# A helical minibinder against a Lichenibacterium DUF1476 protein

The target, a DUF1476 domain-containing protein from Lichenibacterium: MTTFDDRERAFENLFAHDQDLAFRAQARRNRDIGLWAAGQLGQSGEAADLYASQVLMASVEKGGTEAVIAKVREDLARHGVAVSDHQIRHRMDEMLASAIDHVKHD

The starting binder, 75 residues long: SVEEDIRRVKELVREVKEVARLAAVNPNEEVKRKAQRLLFTLKKMYVKLYDSNPKLARVVSQAVGVVAMLLHKMQ

The predicted pose of the binder on its target:
Amino acid sequence: MTTFDDRERAFENLFAHDQDLAFRAQARRNRDIGLWAAGQLGQSGEAADLYASQVLMASVEKGGTEAVIAKVREDLARHGVAVSDHQIRHRMDEMLASAIDHVKHD
Amino acid sequence: SVEEDIRRVKELVREVKEVARLAAVNPNEEVKRKAQRLLFTLKKMYVKLYDSNPKLARVVSQAVGVVAMLLHKMQ
């Protein structure tokens, strides 16, 4: 009986290993780039937290990293801060490594 | 069906947005339980879609990450 056992085993592998941690790390990375961008926009405290939440929601609404990069670039450009998609992606990659470390040691 | 899955995911995304708003305003036990139930539903949806509709599954995975992070923060 391969189909039932294989499906259960696949389900367990997807959620028993680091799938939840990987998803959490991605969400943290998206929030962190939003906090960085908020700083570039001159925001702090609750305003920065609100902006970071908007960036995080962009990832959910539009399905990932490219939506985050586009929002951050456009918002920074509107504020007179010129940052390329490449620069934002590179910073997000560094933040992902940091986020993975963080969620693993929670 | 594909159409049904798309509709369901859009509904779940709306729930994620509402839970996030509630958690920011008043992270009480009711919000925590709502987030827990939502997380469970999202993970089941991800398993359903990851092979058959990878693009839609990617949306769900972002939602899982957000809700899991909110729950961790509300501990």
């Amino acid at each position: 009986m391969t189909t039932f056992d294989d499906r259960e085993r696949a389900f367990e592998n997807l959620f028993a290993h680091d799938q939840d941690l990987a998803f959490r790390a991605q969400a943290r990375r998206n929030r962190d780039i939003g906090l960085w961008a908020a700083g570039q926009l001159g925001q702090s405290g609750e305003a920065a937290d609100l902006y970071a939440s908007q960036v995080l929601m962009a990832s959910v609404e539009k399905g990932g990293t490219e939506a985050v990069i586009a929002k951050v670039r456009e918002d920074l450009a509107r504020h007179g801060v010129a940052v390329s998609d490449h620069q934002i992606r590179h910073r997000m990659d560094e933040m992902l490594a940091s986020a993975i470390d963080h969620v693993k040691h929670d | 069906s594909v159409e049904e899955d798309i509709r369901r995911v859009k509904e779940l995304v709306r729930e994620v947005k509402e839970v996030a708003r509630l958690a920011a305003v008043n992270p009480n036990e009711e919000v925590k339980r709502k987030a827990q139930r939502l997380l469970f539903t999202l993970k089941k949806m991800y398993v359903k879609l990851y092979d058959s509709n990878p693009k839609l599954a990617r949306v769900v995975s972002q939602a899982v990450g957000v809700v899991a992070m909110l729950l961790h923060k509300m501990q």

The site is mostly helical. One stretch of the target presents Asp20, Phe23, Arg24, Ala27, Arg28 and Arg31. Another runs from Glu46 through Leu56, Met57 and Val60 to Glu61, followed by a loop at Gly63 and Gly64. The target's last residue, Asp106, lies at the edge. The binder's helix 3 makes most of the starting contacts, with helices 1 and 2 alongside.

All structures and binding effects here are computed, not measured, and may be mistaken. Every swap is made in the binder, and each mutant is compared with the parent, meaning the best design so far.

## Helix 3 and the surface around target Arg24

The binder's Met69 packs against target Ala27, Arg28 and Leu56. Is binding predicted to survive M69E intact?

Result: Yes, intact, and the parent stays. Glu69 forms salt bridges with target Arg24 and Arg28 but leaves Ala27 and Leu56. The charge pairing probably just offsets the lost nonpolar packing.

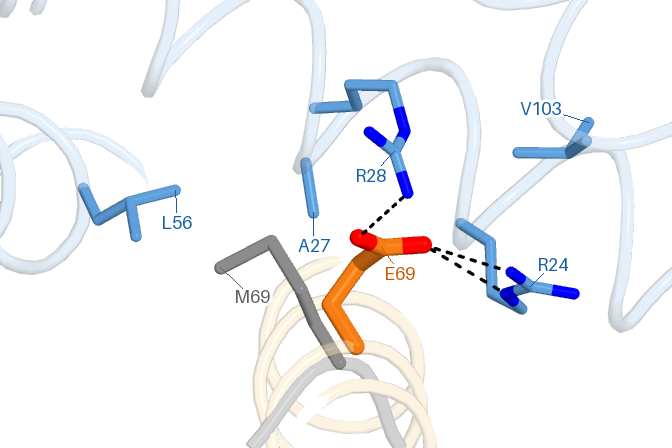
M69E near target Arg24, Ala27, Arg28 and Leu56, with the old side chain gray, the new one orange and target residues blue. These views use one predicted model apiece and draw its polar contacts as dashes; a bond that most other predictions lack is treated as absent in the text.

The binder's His72 rests on target Arg24 and Asp106 and hydrogen-bonds to the latter. Is predicted binding enhanced in the H72Y mutant?

Result: No, it is essentially unaltered, and His72 stays. Tyr72 retains only the packing on target Asp106, which suggests that the hydrogen bond contributes little.

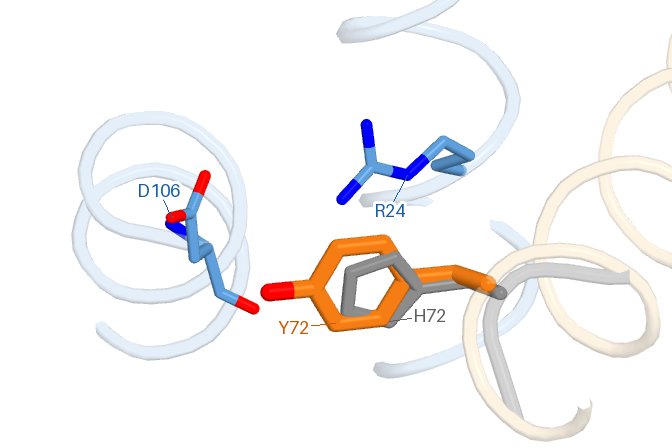
H72Y with target Arg24 and Asp106.

The binder's Gly65 only grazes target Phe23, Arg24 and Ala27. What is G65A predicted to do to binding?

Result: It impairs predicted binding, and Gly65 stays. The mutant cannot be placed reliably on the target. Alanine usually suits a helix better than glycine, but here the surfaces may be too close to admit a methyl group.

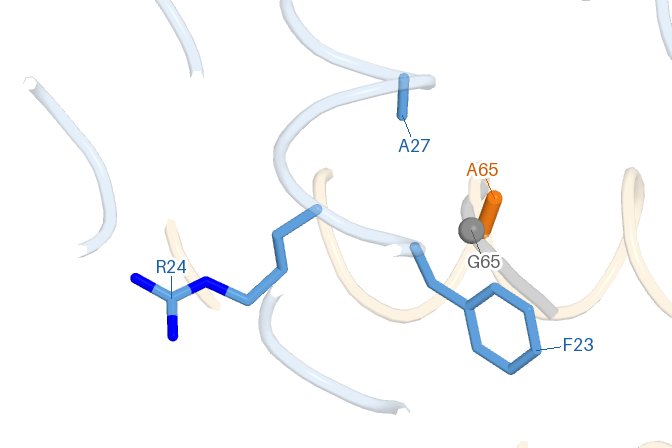
G65A with target Phe23, Arg24 and Ala27.

The binder's Ala68 touches target Arg24. Does A68L compromise predicted binding relative to the parent?

Result: No, it is a large improvement, and this mutant becomes the parent. Leu68 reaches target Asp20 and Phe23 as well as Arg24. It probably fills space that alanine leaves empty, covering the aromatic ring and the carbon portions of the charged side chains.

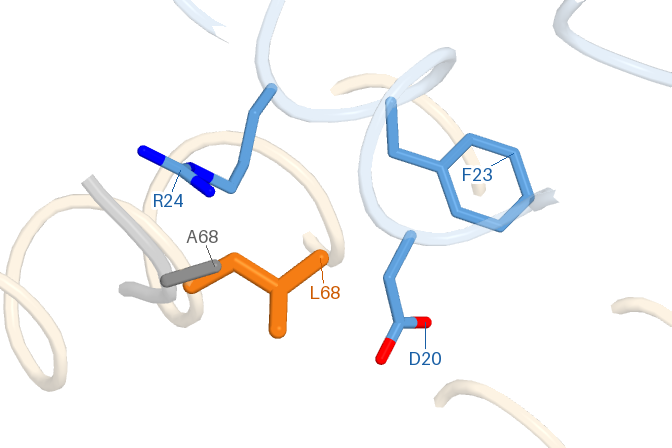
A68L with target Asp20, Phe23 and Arg24.

In this parent, Gly65 still lies lightly against target Phe23, Arg24 and Ala27. Is the G65F mutant expected to bind less well than the parent?

Result: Yes, much weaker binding is predicted, and the swap is dropped. No dependable binding arrangement emerges. A phenyl ring presumably has nowhere to go between the closely apposed helices.

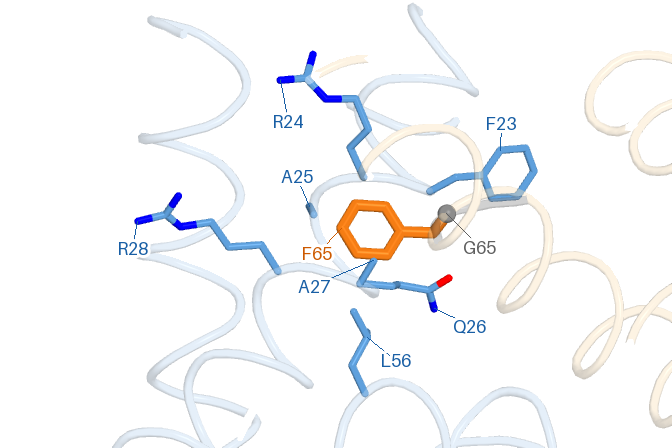
G65F laid onto the earlier design's pose, with target Phe23 through Arg28 and Leu56.

Is binding predicted to survive G65A intact now that Leu68 sits a turn from the binder's Gly65 and its glancing contacts?

Result: No, it weakens sharply, and Gly65 stays. The mutant's placement is again uncertain. Leucine's extra packing evidently does not compensate for the likely crowding at position 65.

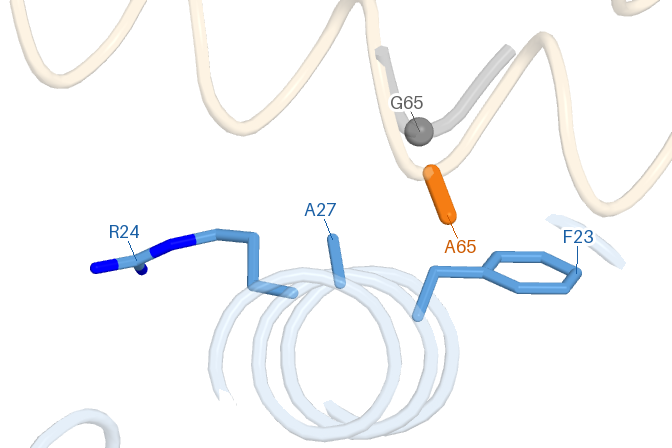
G65A with target Phe23, Arg24 and Ala27.

## The Val60 region and the flanking helices

The binder's Val59 skims target Val60 and Gly63, while Lys73 has no lasting contact with the target. Is predicted binding enhanced in the V59K+K73L mutant?

Result: Yes, enhanced, and both swaps enter the parent. Lys59 packs on target Val60, and Leu73 on target Arg31. Binder Val16 and Ala20 also meet target Met57, and binder Ala24 meets target Asp49. Meanwhile, binder Tyr46 leaves target Phe23, and binder Gln62 leaves target Asn30 and Ser59.

Lysine's longer reach may help, as may removing a positive charge near Arg31, but neither swap can be credited alone.

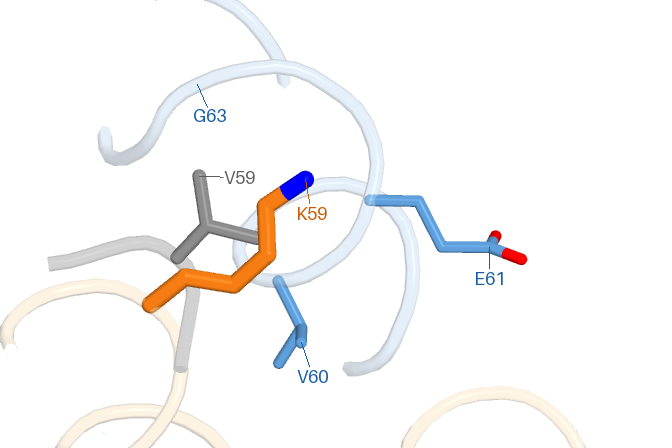
V59K with target Val60, Glu61 and Gly63.

On helix 2, the binder's Lys43 packs on target Phe15 and forms a salt bridge with target Asp20. What is K43V predicted to do to binding?

Result: It severely impairs predicted binding, so Lys43 stays. The binder docks differently, with Val43 against target Ser53, Leu56 and Met57. Valine can neither reach as far as lysine nor pair with a charge, so the salt bridge may help set the original orientation.

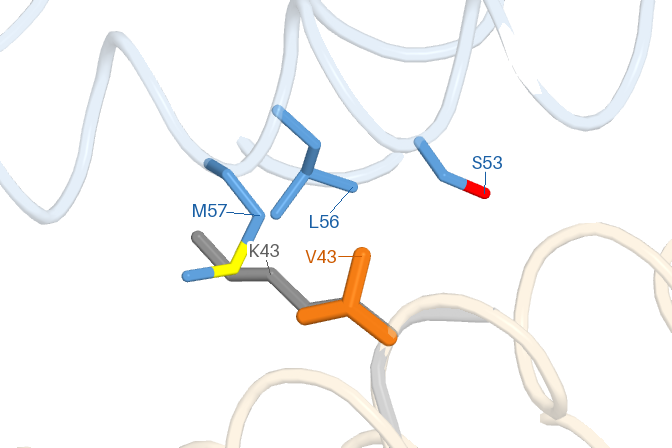
K43V with target Ser53, Leu56 and Met57, the old binder laid onto the new pose.

The binder's Gln62 lies against target Val60. Does Q62H compromise predicted binding?

Result: No, it matches the parent, which is retained. His62 packs on target Gln26, Ser59, Val60 and Gly64 and hydrogen-bonds to Asn30 and Ser59. Despite further gains nearby, helix 1 loses packing on target Met57 and Asp49, so the changes may cancel.

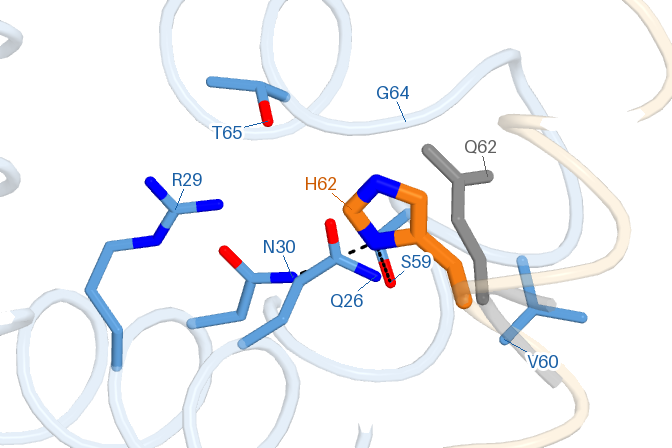
Q62H with target Gln26, Asn30, Ser59, Val60 and Gly64.

Starting again from Gln62 on target Val60, is the Q62R mutant expected to bind less well than the parent?

Result: No, better binding is predicted, and this mutant becomes the parent. Arg62 hydrogen-bonds to the backbone of target Ser59 and Val60 and packs on Val60, Gly63 and Gly64. Carbonyls at a helix end often lack partners, and arginine's long, positive side chain probably suits them. The gain comes despite lost packing of binder Lys17 on target Glu61 and binder Ala20 on target Met57.

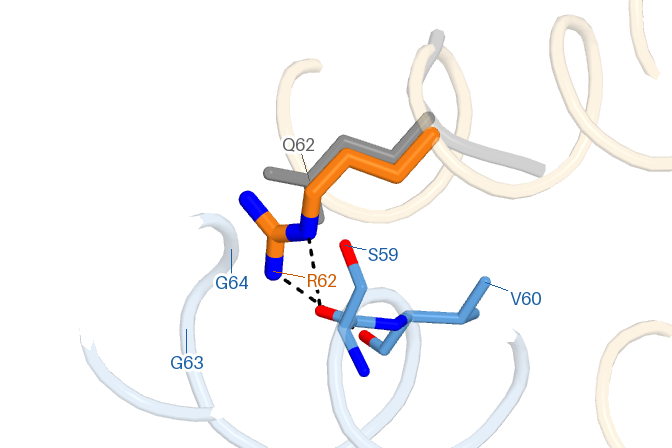
Q62R with target Ser59, Val60, Gly63 and Gly64.

On helix 1, the binder's Arg21 just brushes target Leu50. Is binding predicted to survive R21E intact?

Result: No, it weakens, and Arg21 stays. Glu21 only skims target Leu50 and Ser53. Binder Ala20 gains a backbone hydrogen bond to target Ser53, but binder Lys17 loses its salt bridge to target Glu61. That loss may matter, as may adding negative charge near an acidic stretch of the target.

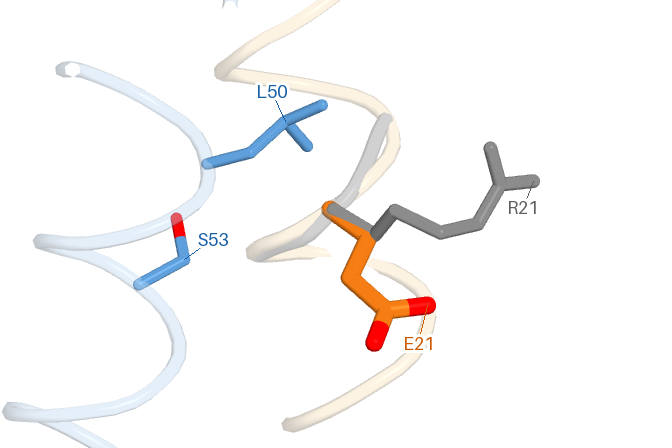
R21E with target Leu50 and Ser53.

## Along helix 3 and out to its neighbors

The binder's Gly65 faces target Phe23, Arg24 and Ala27 with minimal contact. Is predicted binding enhanced in the G65K mutant?

Result: No, it is greatly diminished, and the swap is dropped. Lys65 packs on target Phe23 and hydrogen-bonds to target Gln26. However, binder Lys43 loses its salt bridge to target Asp20, binder Ser61 leaves target Phe23, and helix 1 shifts its contacts. Even a flexible side chain seems to wedge the surfaces apart.

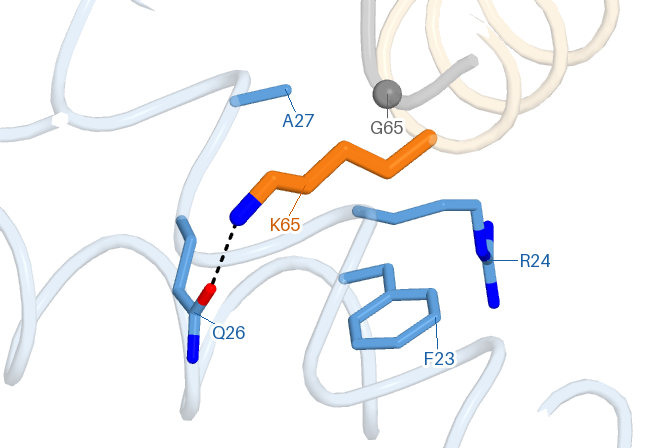
G65K with target Phe23, Arg24, Gln26 and Ala27.

The binder's Lys59 rests on target Val60, while Arg62 bonds to the backbone of target Ser59 and Val60 and packs against the adjoining loop. What is K59R+R62N predicted to do to binding?

Result: It greatly impairs predicted binding, and neither swap is kept. Arg59 hydrogen-bonds to the backbone of target Glu61 and touches Gly63. Asn62 keeps the bond to target Ser59 but loses the one to Val60, along with the loop packing. Helix 1 contacts also rearrange. Asparagine may be too short, though the effects of the two swaps cannot be separated.

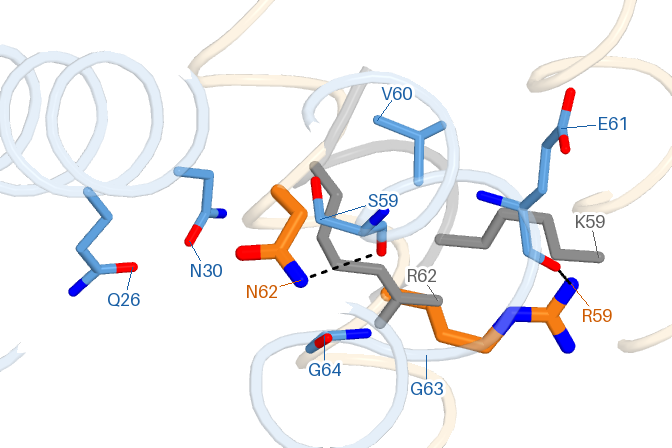
K59R+R62N with target Ser59, Val60, Glu61, Gly63 and Gly64.

The binder's Ala63 hardly reaches target Val60, and His72 now packs on and hydrogen-bonds to target Arg24. Does A63V+H72W compromise predicted binding?

Result: Yes, severely, and the parent stands. Val63 packs on target Val60, while Trp72 touches target Arg24 and Asp106 without the hydrogen bond. Binder Lys59 and Arg62 both lose their packing on target Val60, and Arg62 also leaves target Gly63. Valine may crowd out its neighbors, but tryptophan's bulk could equally be responsible.

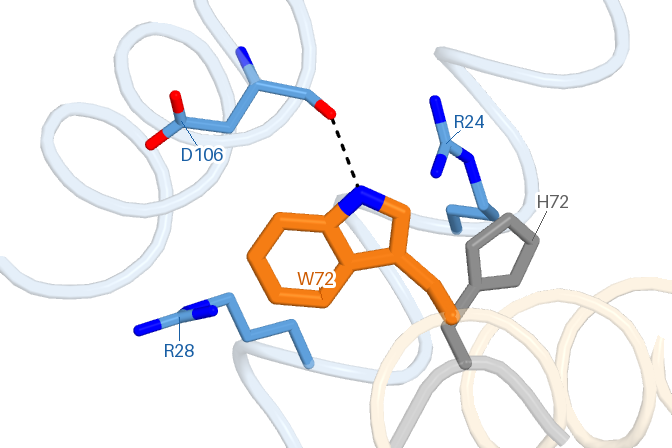
H72W with target Arg24, Arg28 and Asp106.

The binder's Tyr46 now packs on target Gln19 and Phe23, and its Ser61 also touches Phe23. Is the Y46K+S61V mutant expected to bind less well than the parent?

Result: No, comparable binding is predicted, and the parent is retained. Val61 stays on target Phe23, which Lys46 scarcely reaches. Binder Arg62 loses its backbone hydrogen bonds, and binder Val64 leaves Phe23. Binder Arg58 gains a salt bridge to target Glu8, though it also approaches the like-charged target Arg9. These changes may balance, but the contacts do not clearly explain the tie.

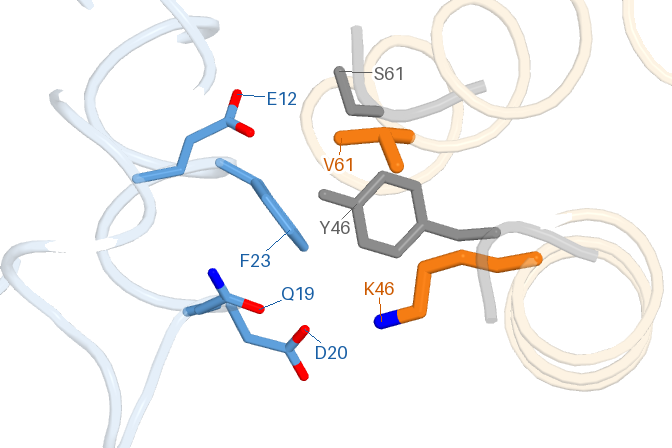
Y46K+S61V with target Glu12, Gln19, Asp20 and Phe23.

In the current parent, Leu68 packs on target Asp20 and Arg24. Is binding predicted to survive L68F intact?

Result: No, it weakens greatly, and Leu68 stays. Phe68 touches the same target residues, so the contacts alone offer no explanation. The space may accommodate leucine's branched shape but not a larger, rigid ring.

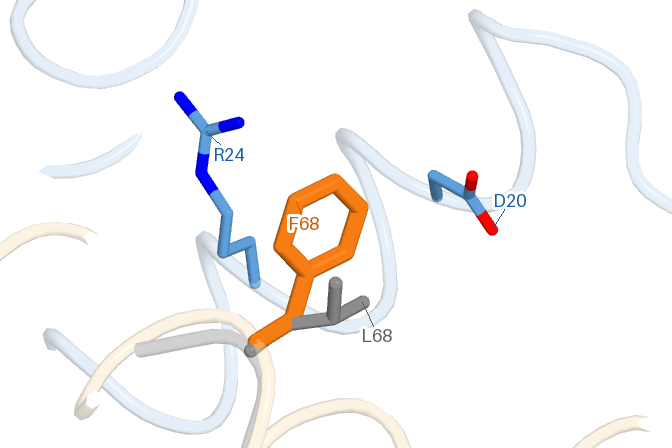
L68F with target Asp20 and Arg24.

The binder's Gly65 remains in faint contact with target Phe23, Arg24 and Ala27. Is predicted binding enhanced in the G65M mutant?

Result: No, it is much diminished, and Gly65 stays. Met65 packs on target Phe23, but the bridge from binder Lys43 to target Asp20 breaks. Binder Ser61 and Lys59 also leave target Phe23 and Val60, respectively. Since uncharged methionine fares like lysine, bulk is the likelier problem.

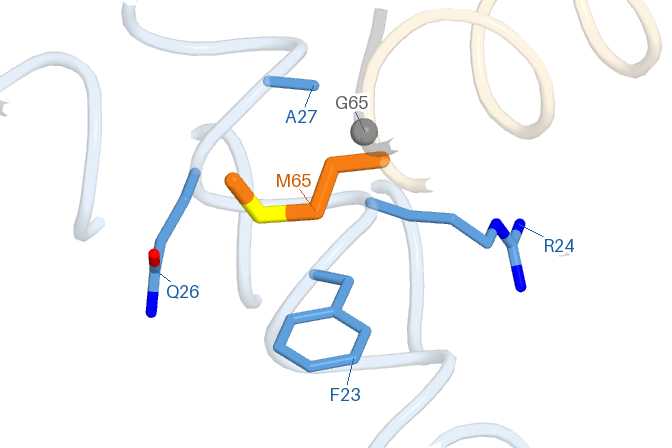
G65M with target Phe23, Arg24, Gln26 and Ala27.

On helix 1, the binder's Val25 packs on target Glu46 and Leu50. What is V25T predicted to do to binding?

Result: It leaves predicted binding about unchanged, and Val25 stays. Thr25 keeps the same partners. Threonine resembles valine in shape, and this peripheral position probably tolerates a hydroxyl.

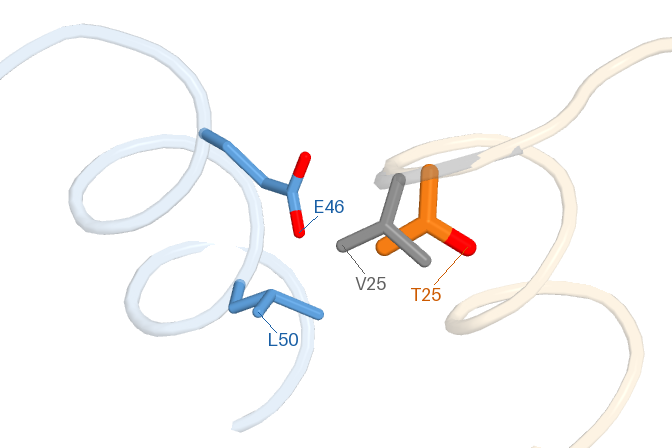
V25T with target Glu46 and Leu50.

## What this target wants from a binder

The best design carries V59K+Q62R+A68L+K73L. Its interface is modelled with confidence, and it is predicted to bind far better than the starting binder.

Its sequence: SVEEDIRRVKELVREVKEVARLAAVNPNEEVKRKAQRLLFTLKKMYVKLYDSNPKLARKVSRAVGVVLMLLHLMQ

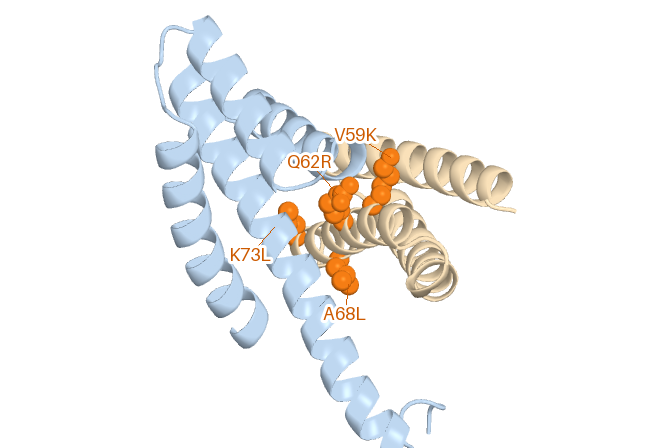
The final complex, with the target pale blue, the binder pale orange and side chains that differ from the start shown as orange spheres.

The predictions favor a binder whose helix 3 lies close against target Phe23, Arg24 and Ala27. That calls for glycine at binder position 65, where alanine, phenylalanine, lysine and methionine all lower predicted binding. Position 68, over target Asp20 and Arg24, favors a medium aliphatic side chain, with leucine far ahead of both alanine and phenylalanine.

On either side, the predictions favor long, positive side chains on the binder: Arg62 at the backbone of target Ser59 and Val60, and Lys43 paired with target Asp20. Lys59 on target Val60 and Leu73 on target Arg31 are supported as a pair. On helix 1, binder Val13, Val16 and Lys17 cover target Met57, Val60 and Glu61, though these positions are untested. There is more latitude at binder positions 69 (methionine or glutamate), 72 (histidine or tyrosine) and 25 (valine or threonine).

The predictions argue against any side chain at binder position 65, a phenyl ring at 68, valine at 43, glutamate at 21, and the combinations K59R+R62N and A63V+H72W. A new contact appears worthwhile only when it outweighs what it disturbs elsewhere in the interface.